Scientist: The target is an SDR family NAD(P)-dependent oxidoreductase from Marinobacter.

Target sequence: MAAPVALITGAAHRLGAHTAETLHGRGWNVVIHYRSRQEQARQLIDKLNRERADSATSAQADLTNPEDLARLAKTACEHWQRLDGLVNNASVFYPNPTKSATEDDWQEIMGANLKAPFFLLQHCLPALKKSSGAVVNLIDIYSEKPLKDHPLYCASKAGLAALTRSWAKDLADV

Starting minibinder sequence: MRRPVLIELRLSRDGRSATIRLYDSEGDVIAEGRAPIERAVDYALEVLIAGDPEAAAELLRRIRRR

Predicted structure:
Amino acid sequence: MAAPVALITGAAHRLGAHTAETLHGRGWNVVIHYRSRQEQARQLIDKLNRERADSATSAQADLTNPEDLARLAKTACEHWQRLDGLVNNASVFYPNPTKSATEDDWQEIMGANLKAPFFLLQHCLPALKKSSGAVVNLIDIYSEKPLKDHPLYCASKAGLAALTRSWAKDLADV
Amino acid sequence: MRRPVLIELRLSRDGRSATIRLYDSEGDVIAEGRAPIERAVDYALEVLIAGDPEAAAELLRRIRRR
Repeated sequence: MAAPVALITGAAHRLGAHTAETLHGRGWNVVIHYRSRQEQARQLIDKLNRERADSATSAQADLTNPEDLARLAKTACEHWQRLDGLVNNASVFYPNPTKSATEDDWQEIMGANLKAPFFLLQHCLPALKKSSGAVVNLIDIYSEKPLKDHPLYCASKAGLAALTRSWAKDLADV
Repeated sequence: MRRPVLIELRLSRDGRSATIRLYDSEGDVIAEGRAPIERAVDYALEVLIAGDPEAAAELLRRIRRR
């Protein structure tokens, strides 16, 4: 009878916010992750909580920061003492031509798009197993058909696609 | 004991549509469908909400048939 809970990364804006609103309209409680869009996150939380009290909360995190990531997972799993869905929607997208791409580009793009989904799942897995929950990974066609001057982005999405297939095999039995 | 459901949304080049895929325990695709992006997201969420791989597979088969 308790409402199911979802963590949506990058949820203050655009597709992430739509995802959060749709789940909320179906009776889910939502944890709205954001990095920098504090005002938009606040407005969304206020809207959802007016519709149903204590049904939405936000969590600020830099997904490239391991301590932030651990804290985000802890908040999501503990706020309502369950986690039923993880939506890896946050994505960093900008050009990174091979000849000029930097170590910082690597850390930001690979960190947010690939590394964070992996470790966020690892942190959330006990709760997701308990609820028999689900993970939604947003990838794109560039994982198979590269976009010019975006090698790090394309690699990060190809990696996430590979992780999705790996998790389907490795986690299906738990 | 239901297993976690793994759902892939693969966005198109222009971001206006997506393929939704559902995987079985062997890592094989058991169902997939294509739809405009907002509809594809809604379908993926219906799979998430259902929590039942068979119901999810039937939903995706309906998307393919239009």

All structures and binding effects discussed here are computed predictions, not measurements.

The first trial mutates the binder with E46Q, where Glu46 forms a salt bridge with the target's Arg26. What happens?

Colleague: Predicted affinity is about the same, so the starting design remains the parent, the one that new mutations build on. Gln46 only grazes Arg26, which suggests that the salt bridge contributes little.

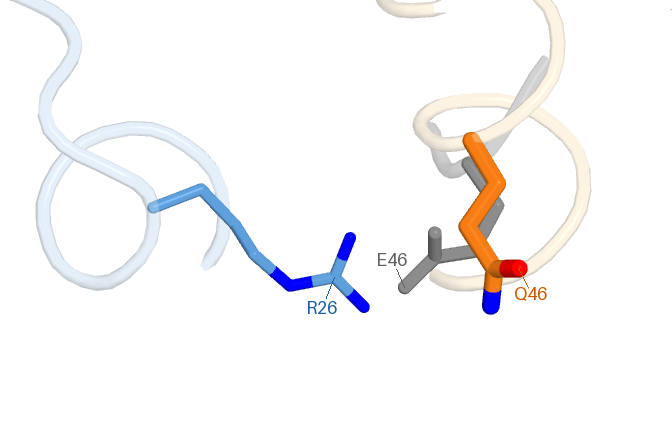
E46Q beside target Arg26, with the old side chain in gray, the new one in orange and the target in blue. Here and below, any dashes link polar atoms that lie close in one sampled model; the text goes by what most predictions agree on, which may be fewer bonds.

Scientist: Next come R10K and I49N. Arg10 touches target Ile139, Asp140 and Ile141, pairs with Glu144 and sits near the like-charged Arg165. Ile49 meets target Leu23, Arg26 and Trp28.

Colleague: The pair scores level with the parent and is dropped. Lys10 keeps the packing and salt bridge without the close approach to Arg165, while Asn49 trades its packing for a hydrogen bond to Trp28. The effects may be small or may cancel.

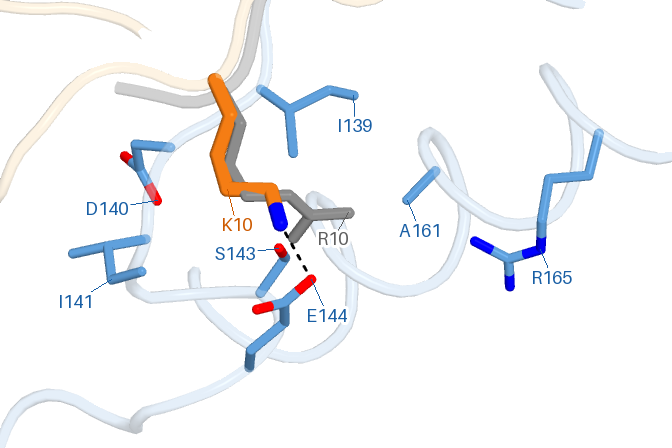
R10K among target residues including Ile139, Glu144 and Arg165.

Scientist: What about R3Y with L9I? Arg3 rests against target Ala172. Leu9, in the binder's first strand, touches target Val136 and Leu138 and shares backbone hydrogen bonds with Asn137 and Ile139.

Colleague: The modelled interface holds steady, and neither is kept. Both new residues retain the old contacts, so isoleucine seems an adequate hydrophobic substitute at position 9.

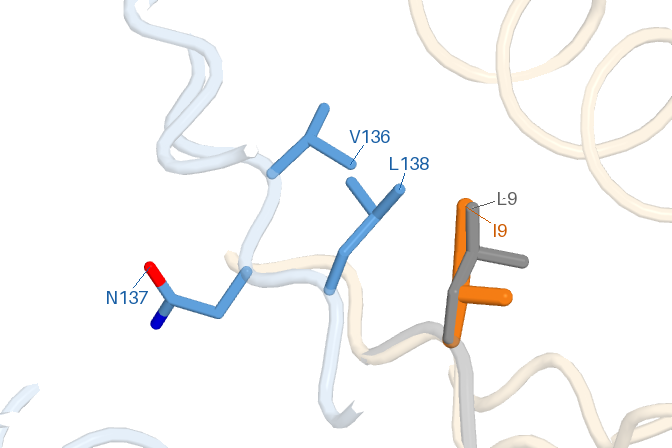
L9I beside target Val136, Asn137 and Leu138.

Scientist: R13Y changes a loop residue that leans on target Tyr142 and makes a backbone hydrogen bond to it.

Colleague: It is predicted to bind about as well, so Arg13 stays. Tyr13 touches target Tyr142 and Ser143 without that hydrogen bond, and binder Arg10 loses its salt bridge to target Glu144. Neither polar link appears decisive.

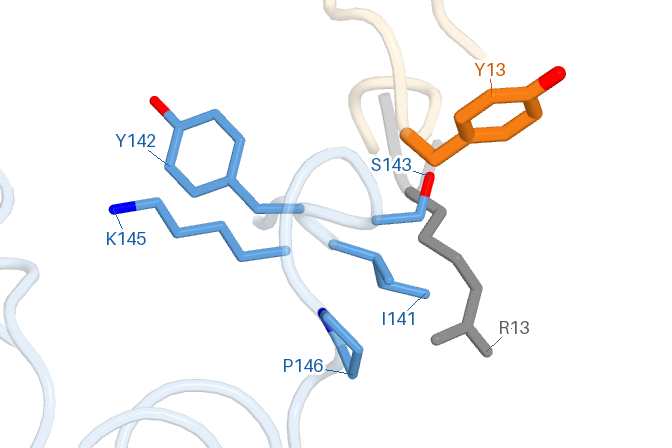
R13Y near target Ile141, Tyr142 and Ser143.

Scientist: And I37M, in the binder's first helix, where Ile37 contacts target Leu15?

Colleague: It ties with the parent in silico and is set aside. Met37 also reaches Leu15, so either hydrophobic shape seems to serve.

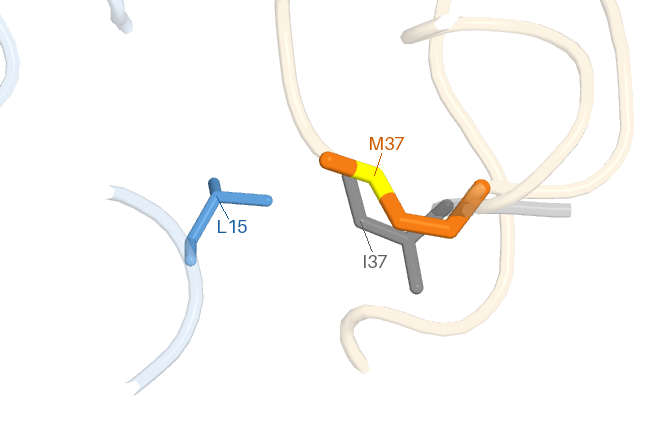
I37M beside target Leu15.

Scientist: L6N comes with S12A. Leu6 lies against target Val135, Trp167 and Ala168, while Ser12 only brushes target Ile141.

Colleague: Predicted affinity hardly moves, and the parent stands. Asn6 touches target Thr164 and Trp167, and Ala12 has no lasting contact. A polar residue might be expected to do poorly on this largely hydrophobic patch, and the contacts don't explain the tolerance.

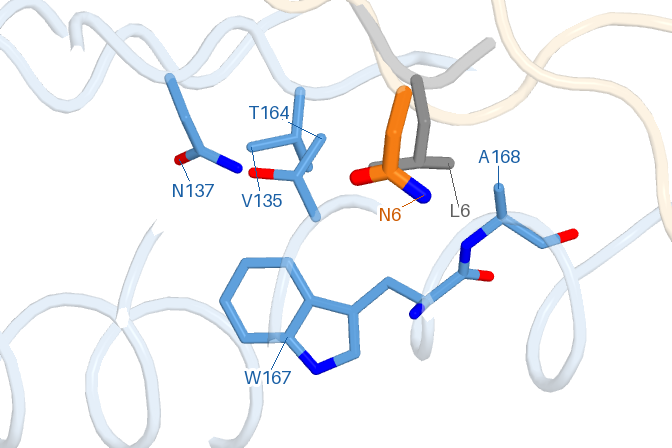
L6N among target residues including Val135, Thr164 and Trp167.

Scientist: What does S25R do? Ser25 sits in a loop, just within reach of target Ala168, Lys169, Ala172 and Asp173.

Colleague: It scores about the same and is not kept. Arg25 merely skims Ala168, Ala172 and Asp173, so the added charge apparently finds no firm partner.

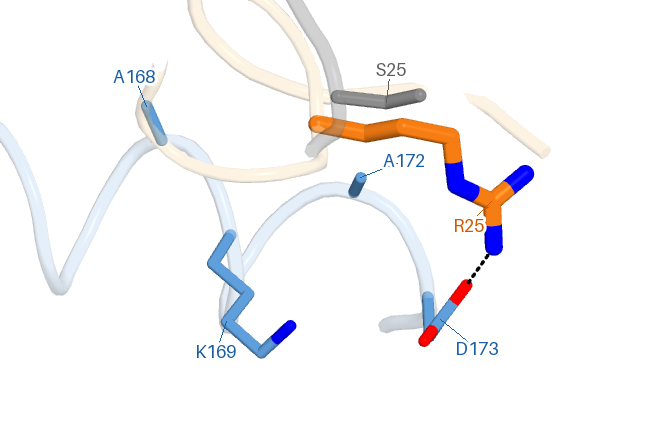
S25R near target Ala168, Lys169, Ala172 and Asp173.

Scientist: L6Y puts an aromatic ring where Leu6 meets target Val135, Trp167 and Ala168.

Colleague: The design is predicted to bind much as before, leaving the parent in place. Tyr6 keeps those contacts and adds target Leu171, so that extra reach does not seem sufficient for a gain.

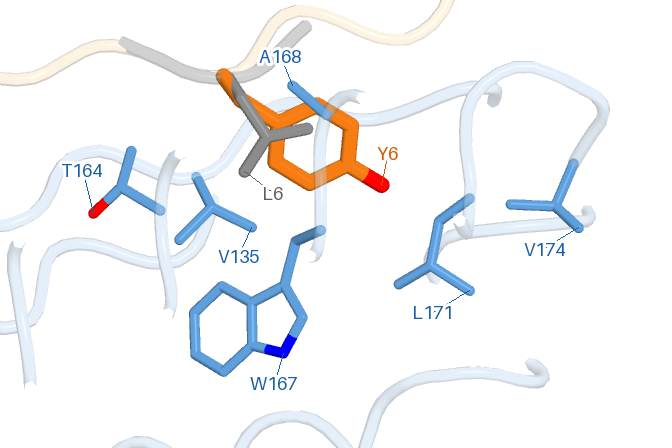
L6Y among target residues including Val135, Trp167 and Leu171.

Scientist: How about L9T with E46V? Leu9 lies along the target strand at Val136 and Leu138, and Glu46 pairs with target Arg26.

Colleague: This design underperforms in silico and is discarded. It has no reliably predicted placement on the target, so its contacts are unknown. A smaller, more polar residue at position 9 may weaken the packing, but Val46, which is less suited to a helix, could also be responsible.

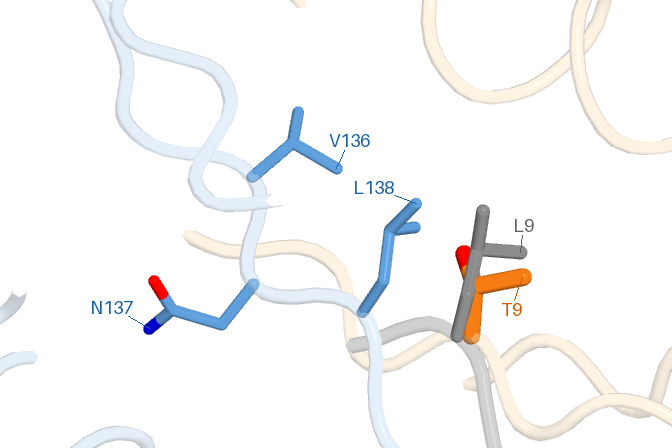
L9T with target Val136, Asn137 and Leu138.

Scientist: L48I alters a helix residue that touches target Leu23, Trp28 and Ala134.

Colleague: There is no clear change in predicted affinity, and Leu48 stays. Ile48 keeps Trp28 and Ala134 but exchanges Leu23 for target Val136, which looks like an even trade.

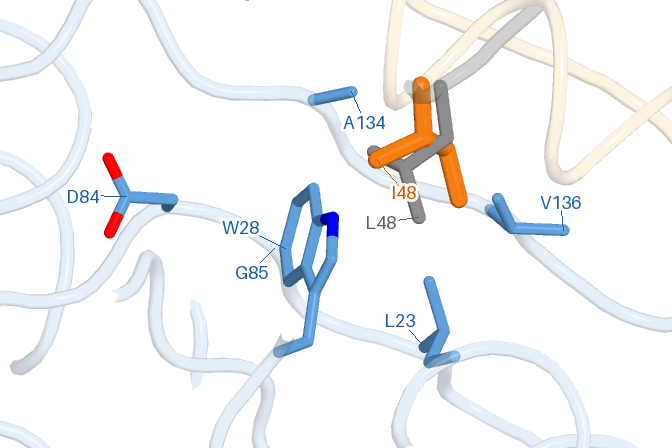
L48I among target residues including Leu23, Trp28, Ala134 and Val136.

Scientist: L6F again replaces the leucine lying against target Val135, Trp167 and Ala168.

Colleague: The modelled interface improves, and this becomes the parent. Phe6 keeps those contacts and extends to target Leu121 and Leu171, while binder Pro4 gains contact with target Lys129. Tyrosine reaches Leu171 too, but not Leu121, so a ring without the hydroxyl may settle better among these hydrophobic residues.

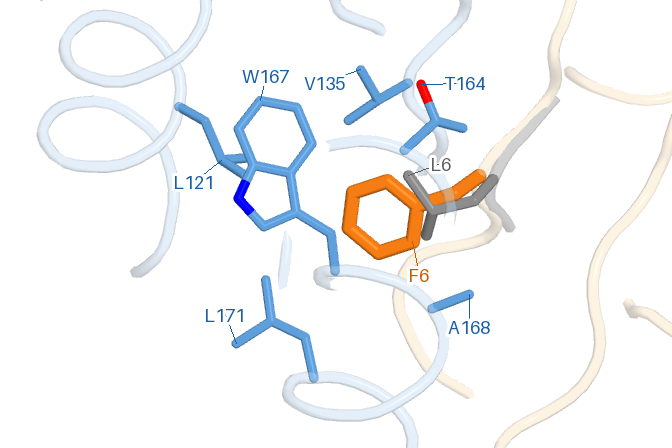
L6F among target residues including Leu121, Val135, Trp167 and Leu171.

Scientist: Then P4I with L48M? In this parent, Pro4 touches target Lys129, and Leu48 meets target Trp28, Gly85, Ala134 and Val136.

Colleague: Predicted affinity is higher, and both mutations carry forward. Ile4 contacts target Leu128, Lys129 and Val174. Met48 gives up Gly85 but adds target Leu23 and Val87, and binder Arg3 gains a salt bridge to target Asp173. Fuller hydrophobic packing is a plausible reason, though the credit cannot be divided between the mutations.

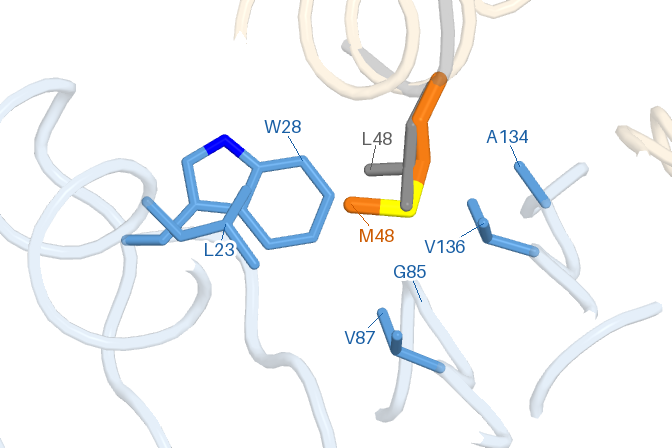
L48M among target residues including Leu23, Trp28, Val87 and Val136.

Scientist: Next are I7A and L9A. Ile7 touches target Val136, Leu9 touches target Leu138, and both hydrogen-bond to that strand's backbone.

Colleague: The pair scores below the parent and is dropped. The alanines keep the backbone bonds but lose the side-chain packing, and the binder's helix loses contacts with target Leu15, Thr19 and Arg26. Strand pairing seems to need hydrophobic bulk beside it.

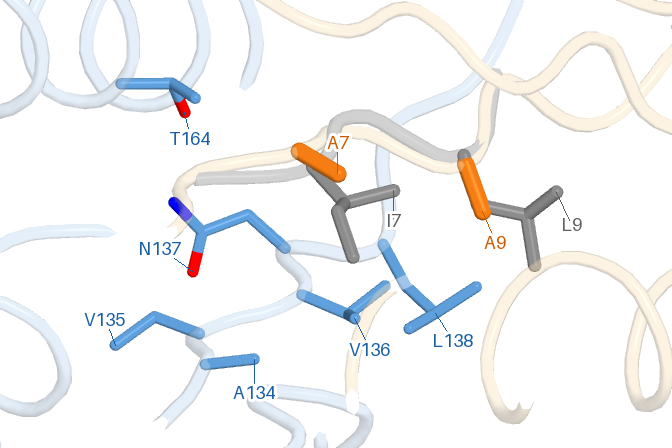
I7A and L9A opposite target residues including Val135, Val136, Asn137 and Leu138.

Scientist: And L9P alone? Leu9 has its contact with target Leu138 and its backbone bonds to Asn137 and Ile139.

Colleague: It is predicted to bind far worse, so Leu9 stays. Pro9 touches target Val136 and Leu138 and still bonds to Ile139, but the bond to Asn137 is gone. Proline lacks an amide hydrogen and constrains the backbone, which probably disrupts the strand pairing.

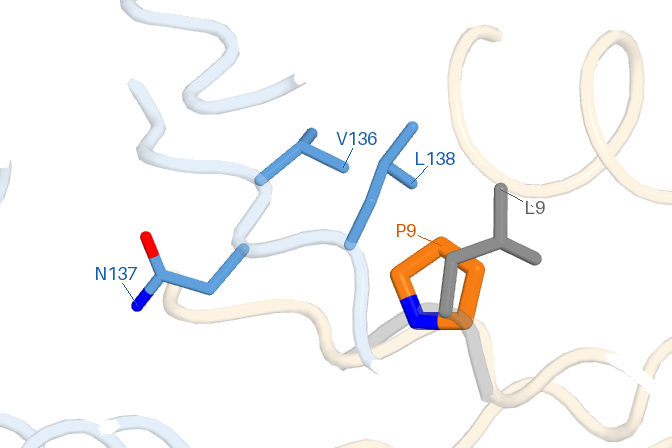
L9P beside target Val136, Asn137 and Leu138.

Scientist: What about V5K with L45I? Val5 touches target Ala134 and shares backbone bonds with Gly133 and Val135. Leu45 rests against target Thr19, Thr22 and Leu23.

Colleague: The design outperforms the parent in silico and replaces it. Lys5 and Ile45 keep the same partners. Elsewhere, binder Val41 gains target Thr19, and binder Phe6 loses target Leu121. These shifts neither explain the gain clearly nor single out one mutation.

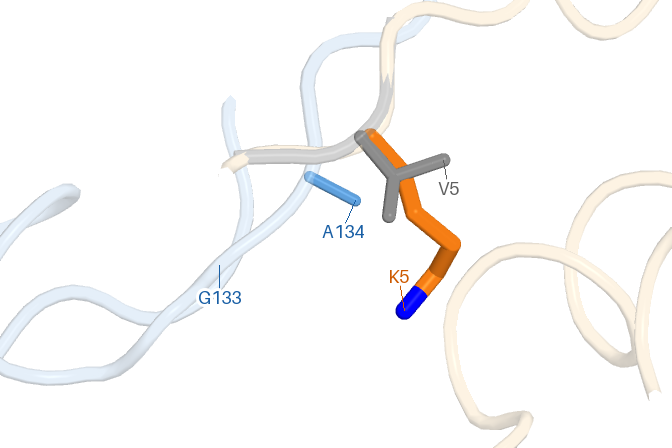
V5K beside target Gly133 and Ala134.

Scientist: F6L restores leucine where Phe6 now touches target Val135, Trp167, Ala168 and Leu171.

Colleague: It scores on a par with the parent, which keeps Phe6. Leu6 gives up Leu171 and picks up target Thr164, while binder Tyr23 regains target Ala168. Phenylalanine's earlier advantage may depend on context, perhaps on the Leu121 contact that this parent already lacks.

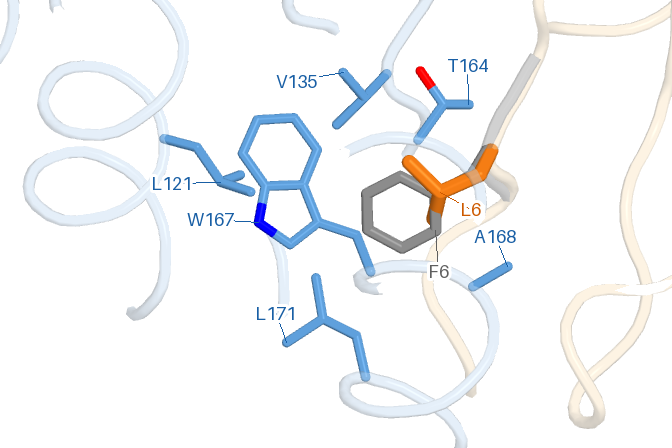
F6L among target residues including Val135, Thr164, Trp167 and Leu171.

Scientist: Which design is best overall?

Colleague: The one carrying P4I, V5K, L6F, L45I and L48M. It is predicted to bind far better than the start, and its interface is modelled with confidence.

Final sequence: MRRIKFIELRLSRDGRSATIRLYDSEGDVIAEGRAPIERAVDYAIEVMIAGDPEAAAELLRRIRRR

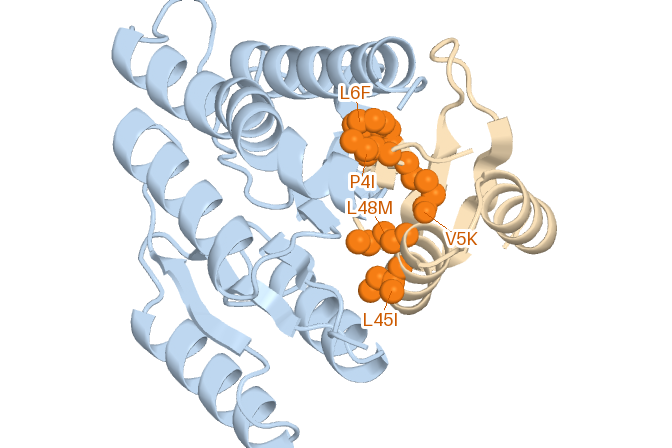
The whole final complex, with the target in pale blue, the binder in pale orange and the side chains that differ from the start as orange spheres.

Scientist: So what does this target want from a binder?

Colleague: The predictions favor a strand whose backbone, at binder positions 5, 7, 9 and 11, pairs with the target from Gly133 to Ile141. Positions 7 and 9 suit bulky aliphatic side chains that cover target Val136 and Leu138. Position 6, facing target Trp167, is more tolerant, and phenylalanine helps there in one background but not another.

They also favor a hydrophobic helix face, with binder Ile37, Val41, Ile45, Met48 and Ile49 covering target Leu15, Thr19, Leu23 and Trp28. Met48 is favored together with Ile4, which reaches target Leu128 and Lys129, and Ile45 together with Lys5. The salt bridges from binder positions 10 and 46 appear to matter less.

The predictions argue against shrinking positions 7 and 9 together, against combining Thr9 with Val46 and, most of all, against a proline at position 9 in the paired strand.